The target is an RNA 2',3'-cyclic phosphodiesterase from Chloroflexota: MTADRPPNEGASKQLRLFVAIELPEATMRALIETTAALRRVAPDDAVRWVRPEGIHLTLQFLGATDEDRVPLIHTALRLAVRDIAPFDVAPAGVGSFGGRANLRVVWVGLGDDGGALAELADRVQTATEPLGYAREQRTFNAHLTLGRVREGASRDDRARLHDALARFDAPPIPSFHVERVSLMRSTLGRGGAVYEQLGAHPLAGVEA

The starting binder is a 112-residue nanobody: EVQLVESGGGLVQAGGSLRLSCVASGITLKGLFLAWYRQPPGNERDWVATIHDDYTLYADSVKGRFTVSRDNAKNTLYLQMNSLEPEDTATYYCWDLHHRIWGQGTLVTVSS

Predicted complex (target, then binder):
Amino acid sequence: MTADRPPNEGASKQLRLFVAIELPEATMRALIETTAALRRVAPDDAVRWVRPEGIHLTLQFLGATDEDRVPLIHTALRLAVRDIAPFDVAPAGVGSFGGRANLRVVWVGLGDDGGALAELADRVQTATEPLGYAREQRTFNAHLTLGRVREGASRDDRARLHDALARFDAPPIPSFHVERVSLMRSTLGRGGAVYEQLGAHPLAGVEA
Amino acid sequence: EVQLVESGGGLVQAGGSLRLSCVASGITLKGLFLAWYRQPPGNERDWVATIHDDYTLYADSVKGRFTVSRDNAKNTLYLQMNSLEPEDTATYYCWDLHHRIWGQGTLVTVSS
């Protein structure tokens, strides 16, 4: 919903924003290998695969946001995360969203044994709620999206992909260290979504 | 010890007004990111209004009827509530994002 700002008589720039954890280089390289292995077993043209540099861990989708609200979002995020100690996250294998007939997303799951990811996601949502962003009612499901099944994929392609994923033996993906949270902008470019970091916010004890 | 104490709630007829106060002790409110929330009976907590520096933000349900303000000399956050409606009935809480603390709340009951 709109903030307590008078209607803009001229066009106000709207940004498509989300809050995410960006991945280190070693993890990105492992995800390149995992995606290549998945492409060899997936039905041809059934999946739109995310470019490795576009893979991230989303904590909260903010959506269309007036550009002049960005400084408030940065302040809220800084305050949300500054007291959370950095922590490691371990990948937990390849999975999917959707059933055998309507499979929609292919991902790498993330372990959250101490609940640190869930706490971080909750802190971010609590901090952005007073900026007008509704809290997510669903349980936080930490994952790295690798690809999305195309809308035109047949039920047979979805079933084949589902079965291939059930047999898939993922290459090792190293654990990664979470030490900051980023505000990200999404735009549509040639060949899909393009992501730009608008700023990053360190967790407790982490320097810029 | 940091505390936020809300006051000013009570019973009011529809169409009436109330001014809520949130007095802080142990911290200085100037420059803080502060909000009002409300919890209607039997329901989840809802965001109402936010103040940070020169910016104020309001939930659509209260926009134009409620005004958030801060008096730095009195270390007090205010919520002026006008044109009250029965659906505004709730316990109202102030929230300080910097220290992540809530007040104990003040009950507002709006009768038809």
């Amino acid at each position: 919903m709109t903030a307590d700002r008078p209607p803009n008589e001229g066009a106000s720039k709207q940004l498509r924003l989300f809050v995410a954890i960006e991945l280190p280089e070693a993890t990105m390289r492992a995800l390149i290998e995992t995606t290549a292995a998945l492409r060899r077993v997936a039905p041809d043209d059934a999946v739109r695969w995310v470019r490795p540099e576009g893979i991230h861990l989303t904590l909260q989708f903010l959506g269309a946001t007036d550009e002049d609200r960005v400084p408030l979002i940065h302040t809220a995020l800084r305050l949300a995360v500054r007291d959370i100690a950095p922590f490691d996250v371990a990948p937990a294998g390849v999975g999917s969203f959707g059933g055998r007939a309507n499979l929609r997303v292919v991902w790498v799951g993330l372990g959250d044994d101490g609940g640190a990811l869930a706490e971080l996601a909750d802190r971010v949502q609590t901090a952005t709620e007073p900026l007008g962003y509704a809290r997510e009612q669903r349980t936080f499901n930490a994952h790295l999206t690798l690809g999305r099944v195309r809308e035109g994929a047949s039920r047979d392609d979805r079933a084949r992909l589902h079965d291939a994923l059930a047999r898939f033996d993922a290459p090792p993906i190293p654990s990664f260290h979470v030490e900051r949270v980023s505000l990200m902008r999404s735009t549509l470019g040639r060949g899909g979504a393009v992501y730009e970091q608008l700023g990053a916010h360190p967790l407790a004890g982490v320097e810029a | 010890e940091v505390q936020l104490v809300e006051s000013g709630g009570g019973l009011v007829q529809a169409g009436g007004s109330l001014r809520l106060s949130c007095v802080a002790s142990g911290i200085t409110l100037k420059g803080l990111f502060l909000a009002w929330y409300r919890q209607p009976p039997g329901n989840e907590r809802d965001w109402v209004a936010t103040i940070h520096d020169d910016y104020t933000l309001y939930a659509d349900s209260v926009k134009g009827r409620f005004t958030v303000s801060r008096d730095n000399a009195k270390n007090t956050l205010y919520l002026q509530m006008n044109s009250l409606e029965p659906e505004d009935t709730a316990t109202y809480y102030c929230w300080d994002l910097h220290h992540r603390i809530w007040g104990q709340g003040t009950l507002v009951t709006v009768s038809s």

The site is largely helical. Target residues L72, A76, L79, A127, P130 and L131 provide a hydrophobic surface, accompanied by charged residues such as R69, R82, D83 and R123. Numbering runs sequentially along each chain and does not follow an antibody scheme.

All structures and binding effects here are computed predictions, not measurements. Each step mutates the working design, meaning the best binder so far.

## Step 1: L57Y/Y58H/H98R

Introducing L57Y/Y58H/H98R sharply lowers the binder's predicted affinity. In the starting nanobody, L57 in CDR2 rests against target L131, while H98 in CDR3 meets target L79 and makes a backbone hydrogen bond to target R82. Binder Y58 has no lasting contact. The mutant cannot be placed reliably on the target, and no single mutation can be blamed. The starting design stays.

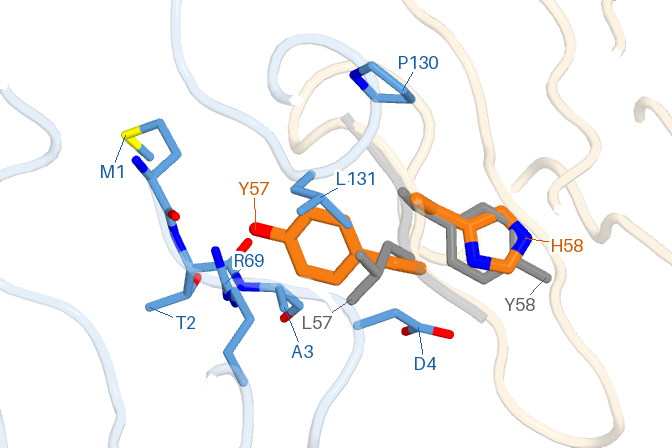
L57Y and Y58H overlaid on the earlier pose, with old side chains in gray, new ones in orange, and target residues including R69, P130 and L131 in blue. The close-ups each come from a single predicted structure, whose polar contacts are dashed; the text goes by what most predictions agree on, which may be fewer bonds.

## Step 2: H52Y/H98N/H99N

The predicted effect of H52Y/H98N/H99N on binding is strongly favorable. In CDR2, Y52 keeps the histidine's contact with target L72 and also reaches target T75. In CDR3, N98 preserves the interactions with target L79 and R82, and position 99 still has no steady partner. Elsewhere, binder L57 picks up target R69, while binder T50 stops packing against target P130.

The tyrosine's wider reach may explain the gain, but its share cannot be separated from that of the asparagines. All three mutations enter the working design.

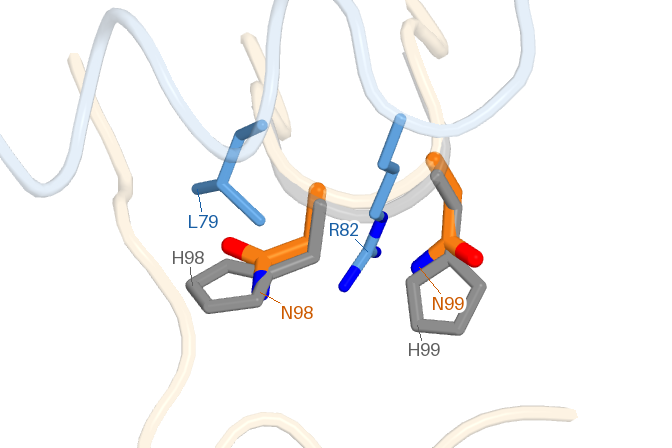
H98N and H99N with target L79 and R82.

## Step 3: F33I/Y55W/L57D

The thing to know about F33I/Y55W/L57D is that it greatly weakens the modelled interaction. Beforehand, F33 in CDR1 lies against target P130 and L131, binder Y55 against target L72, and binder L57 against target R69 and L131. Afterward, no dependable binding mode emerges. A charged aspartate beside a leucine could be costly, though either of the other mutations may matter too.

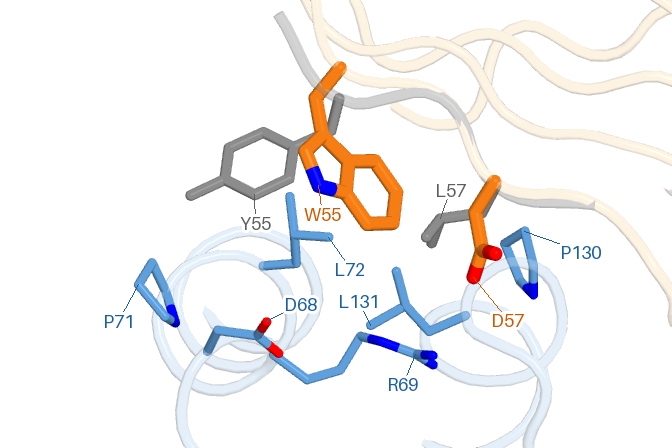
Y55W and L57D overlaid on the earlier pose, near target R69, L72 and L131.

## Step 4: Y55G

The Y55G form of the binder is predicted to grip the target far less tightly. Glycine removes the CDR2 side chain that leans on target L72, and the nanobody's placement becomes uncertain. Lost packing and a floppier loop are both plausible causes.

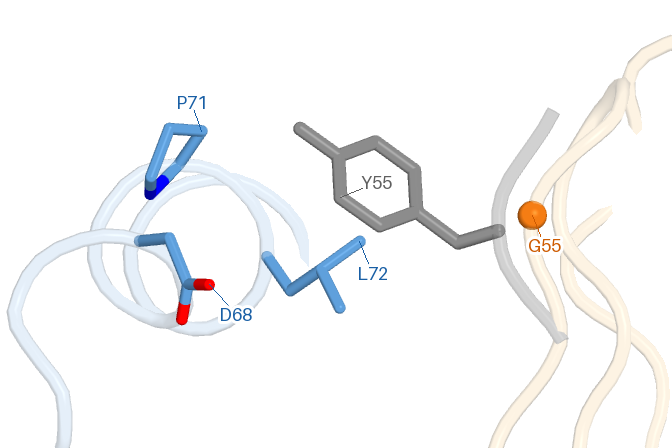
Y55G overlaid on the earlier pose, near target D68, P71 and L72.

## Step 5: R100T

Carrying R100T, the nanobody is expected to be a much weaker binder than the working design. R100 in CDR3 forms a salt bridge with target D83 and lies against target R123, despite their shared positive charge. The mutant has no convincing fit, perhaps because threonine is too short to reach either partner.

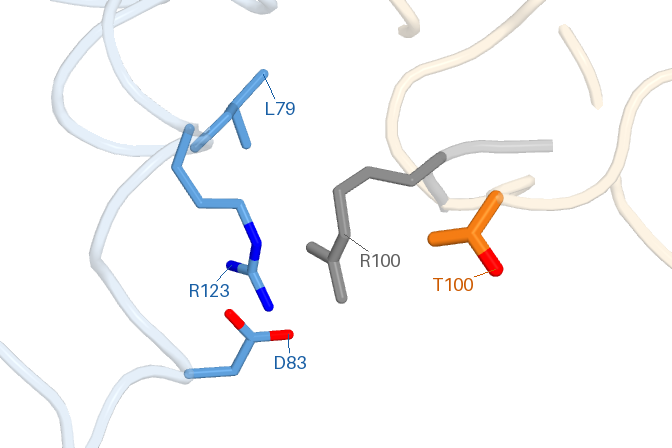
R100T overlaid on the earlier pose, near target L79, D83 and R123.

## Step 6: F33W/Y52R/W95P

Introducing F33W/Y52R/W95P causes a large drop in computed affinity. It enlarges binder F33 beside target P130 and L131, puts a charge where binder Y52 meets target L72 and T75, and replaces W95, a CDR3 residue that only grazes target T126. Proline could also distort the backbone. Without a trustworthy model of the complex, these possibilities remain tangled.

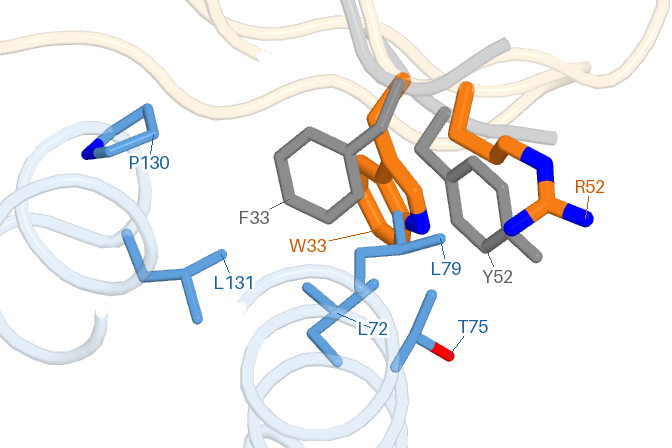
F33W and Y52R overlaid on the earlier pose, near target L72, T75, P130 and L131.

## Step 7: L97F

The modelled effect of L97F on binding is severely detrimental. L97 in CDR3 nestles among target A76, L79 and A127, and with phenylalanine there the binder finds no clear position. Both side chains are hydrophobic, so the likely problem is shape: a broad, rigid ring may not fit where leucine does.

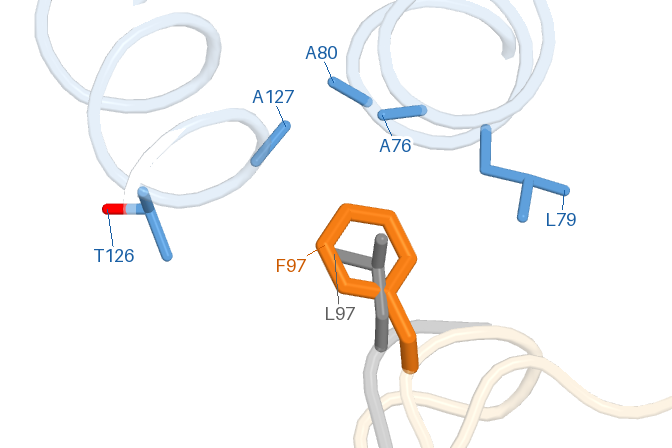
L97F with target A76, L79 and A127.

## Step 8: R100Y

The thing to know about R100Y is that it leaves the predicted binding strength about the same. The salt bridge to target D83 disappears, but tyrosine keeps the packing against target R123 and replaces a like-charge encounter with a hydrogen bond to that residue.

These changes may roughly cancel. Read alongside R100T, this suggests that the salt bridge is dispensable if a large side chain makes other useful contacts. With no clear gain, the working design keeps R100.

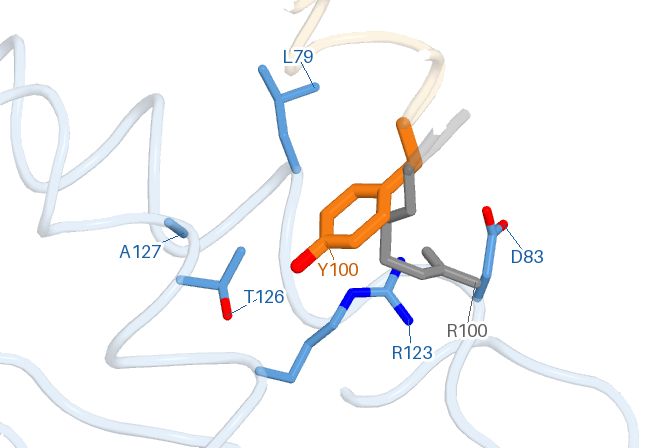
R100Y with target L79, D83 and R123.

## Step 9: Y52F/L97V/R100H

The Y52F/L97V/R100H form is computed to hold the target much more loosely, with no well-defined arrangement. The binder loses a hydroxyl from the ring beside target L72 and T75, shortens the side chain facing target A76, L79 and A127, and gives up the arginine paired with target D83. Two of these swaps look conservative, but any of the three could be responsible.

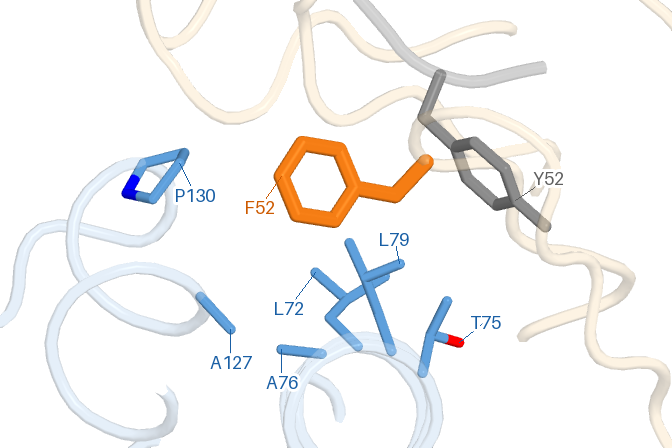
Y52F with target residues including L72 and T75.

## Step 10: L97Y

With L97Y, the nanobody is predicted to bind far more weakly than the working design. Leucine's contacts with target A76, L79 and A127 give way to an uncertain complex. Tyrosine fares like phenylalanine, supporting the idea that this spot cannot accommodate an aromatic ring.

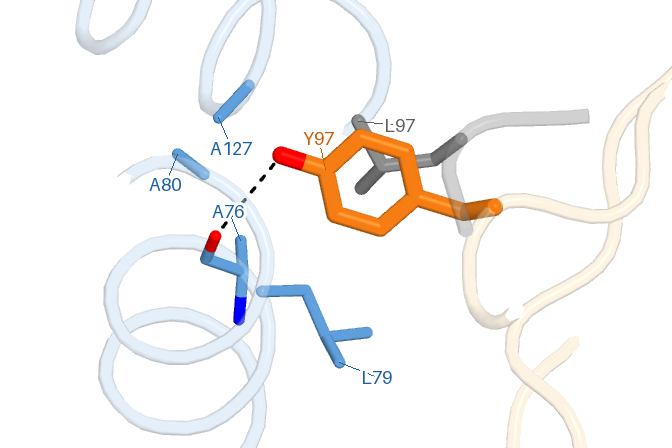
L97Y with target A76, L79, A80 and A127.

## Step 11: L57W

Introducing L57W steeply reduces the expected affinity. Binder L57 touches target R69 and L131, whereas the tryptophan variant cannot be positioned with confidence. Excess bulk is a reasonable guess. This position's sensitivity may also have contributed to steps 1 and 3.

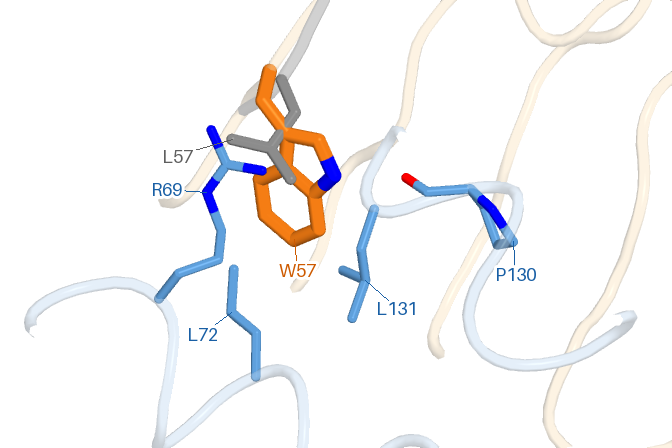
L57W overlaid on the earlier pose, near target R69, L72, P130 and L131.

## Step 12: A35F

The computed effect of A35F on binding is highly unfavorable. A35 in CDR1 only brushes target P130, which might suggest room to grow. Yet phenylalanine leaves the binding mode unresolved, possibly because it crowds the proline or neighboring binder residues.

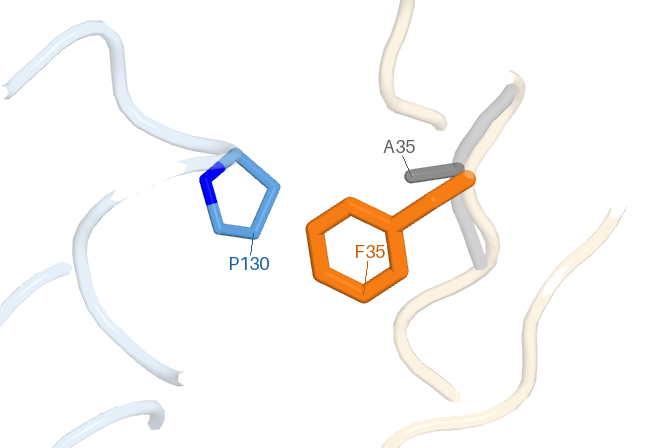
A35F overlaid on the earlier pose, near target P130.

## Step 13: F33W

The thing to know about F33W is that it badly weakens the predicted interaction, even without its companions from step 6. Binder F33 sits against target P130 and L131, and no reliable fit survives its replacement. The larger indole ring may hold the two surfaces apart.

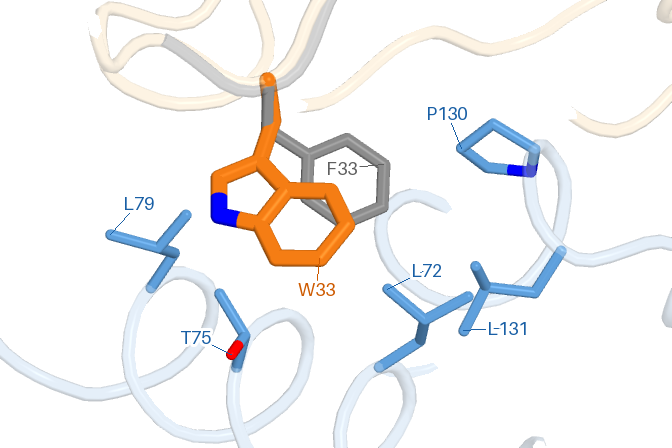
F33W overlaid on the earlier pose, near target T75, P130 and L131.

## Step 14: A35Q

The A35Q form is expected to grip the target far less firmly. Alanine's glancing contact with target P130 again gives way to an ill-defined complex. A flexible polar residue and an aromatic one both fare poorly here, which points to size as the shared problem.

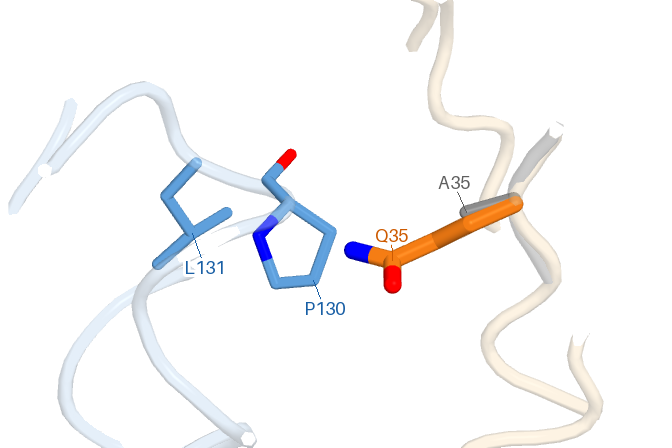
A35Q overlaid on the earlier pose, near target P130 and L131.

## Step 15: T50I/L97Y/R100S

Carrying T50I/L97Y/R100S, the nanobody is modelled as a much weaker binder, with no settled placement. T50 in CDR2 hydrogen-bonds to the backbone of target P130, which isoleucine's side chain cannot do, and serine probably falls short of target D83 and R123. L97Y, facing target A76, L79 and A127, is already very damaging alone, so the cost of the other two is unknown. The working design is still the one from step 2.

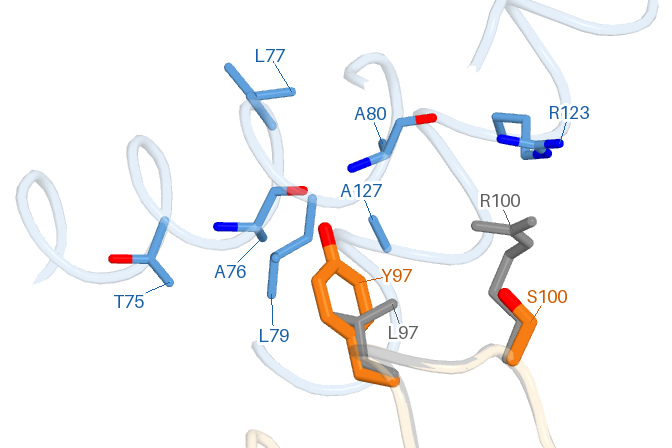
L97Y and R100S overlaid on the earlier pose, near target A76, L79, R123 and A127.

## Step 16: Y55K

Introducing Y55K increases the binder's predicted affinity. Lysine rests against target L72 as tyrosine did, presumably using the hydrocarbon chain that glycine lacks, while binder L57 loses touch with target R69. These contacts do not explain the gain, and no salt bridge to nearby target D68 is seen. K55 joins the working design.

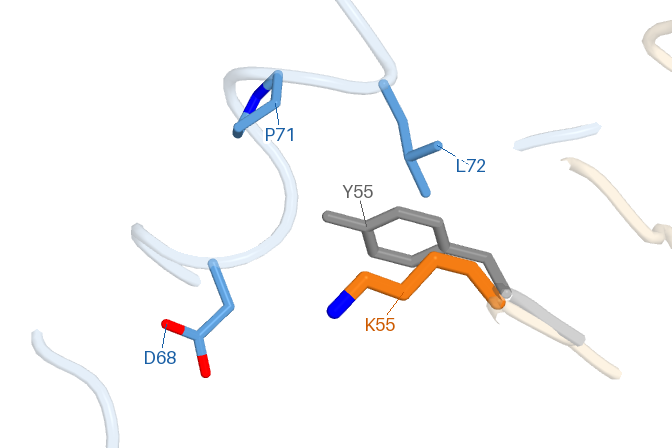
Y55K with target D68, P71 and L72.

## Step 17: F33L

The predicted effect of F33L on binding is favorable. In the working design, binder F33 now touches target T75, A76, P130 and L131. Leucine keeps only the P130 contact, and binder T50 regains its packing against that proline.

A smaller side chain may let the surfaces settle together, consistent with the poor showing of tryptophan. Isoleucine appeared only alongside other mutations, so its own effect is unknown. L33 is kept.

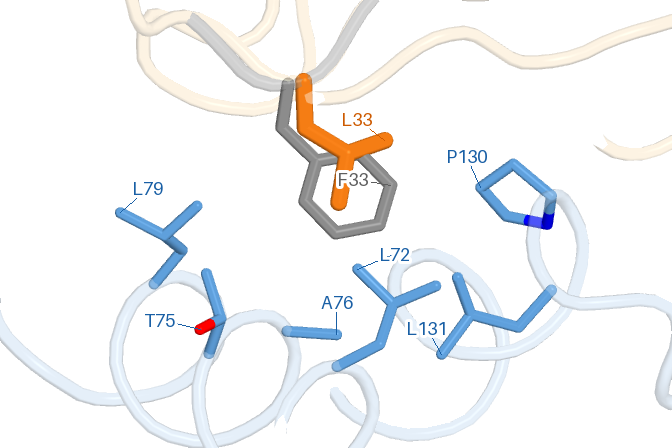
F33L with target T75, A76, P130 and L131.

## What this target wants

The best design carries F33L/H52Y/Y55K/H98N/H99N, with a confidently modelled interface and far better predicted binding than the start: EVQLVESGGGLVQAGGSLRLSCVASGITLKGLLLAWYRQPPGNERDWVATIYDDKTLYADSVKGRFTVSRDNAKNTLYLQMNSLEPEDTATYYCWDLNNRIWGQGTLVTVSS

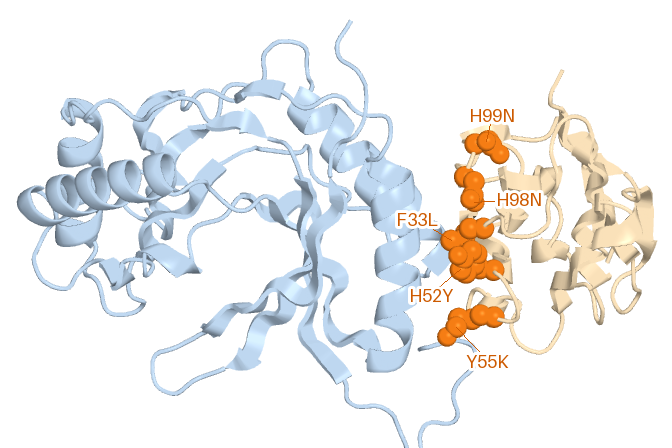
The final complex, with the target in pale blue, the binder in pale orange, and side chains that differ from the start as orange spheres.

The predictions favor moderately sized hydrophobic side chains against the target's nonpolar surface: binder L97 against target A76, L79 and A127, binder L57 against target L131, and binder L33 against target P130. Hydrogen bonds accompany this packing, from binder W47 and T50 to the backbone of target P130, and from binder Y37 to target E129.

They also favor the combination that sets binder Y52 against target L72 and T75 and binder N98 against target L79, retaining the backbone hydrogen bond to target R82. At binder position 55, lysine does best of the residues tried, although its L72 contact is not evident in the final model. Binder position 100 appears to need a large side chain capable of polar contacts, with arginine and tyrosine serving about equally.

The changes to avoid in the binder, according to these predictions, are aromatic rings at 97, tryptophan at 33 or 57, bulky replacements for A35, glycine at 55 and a short side chain at 100. On this surface, a matching shape seems to count for more than added bulk.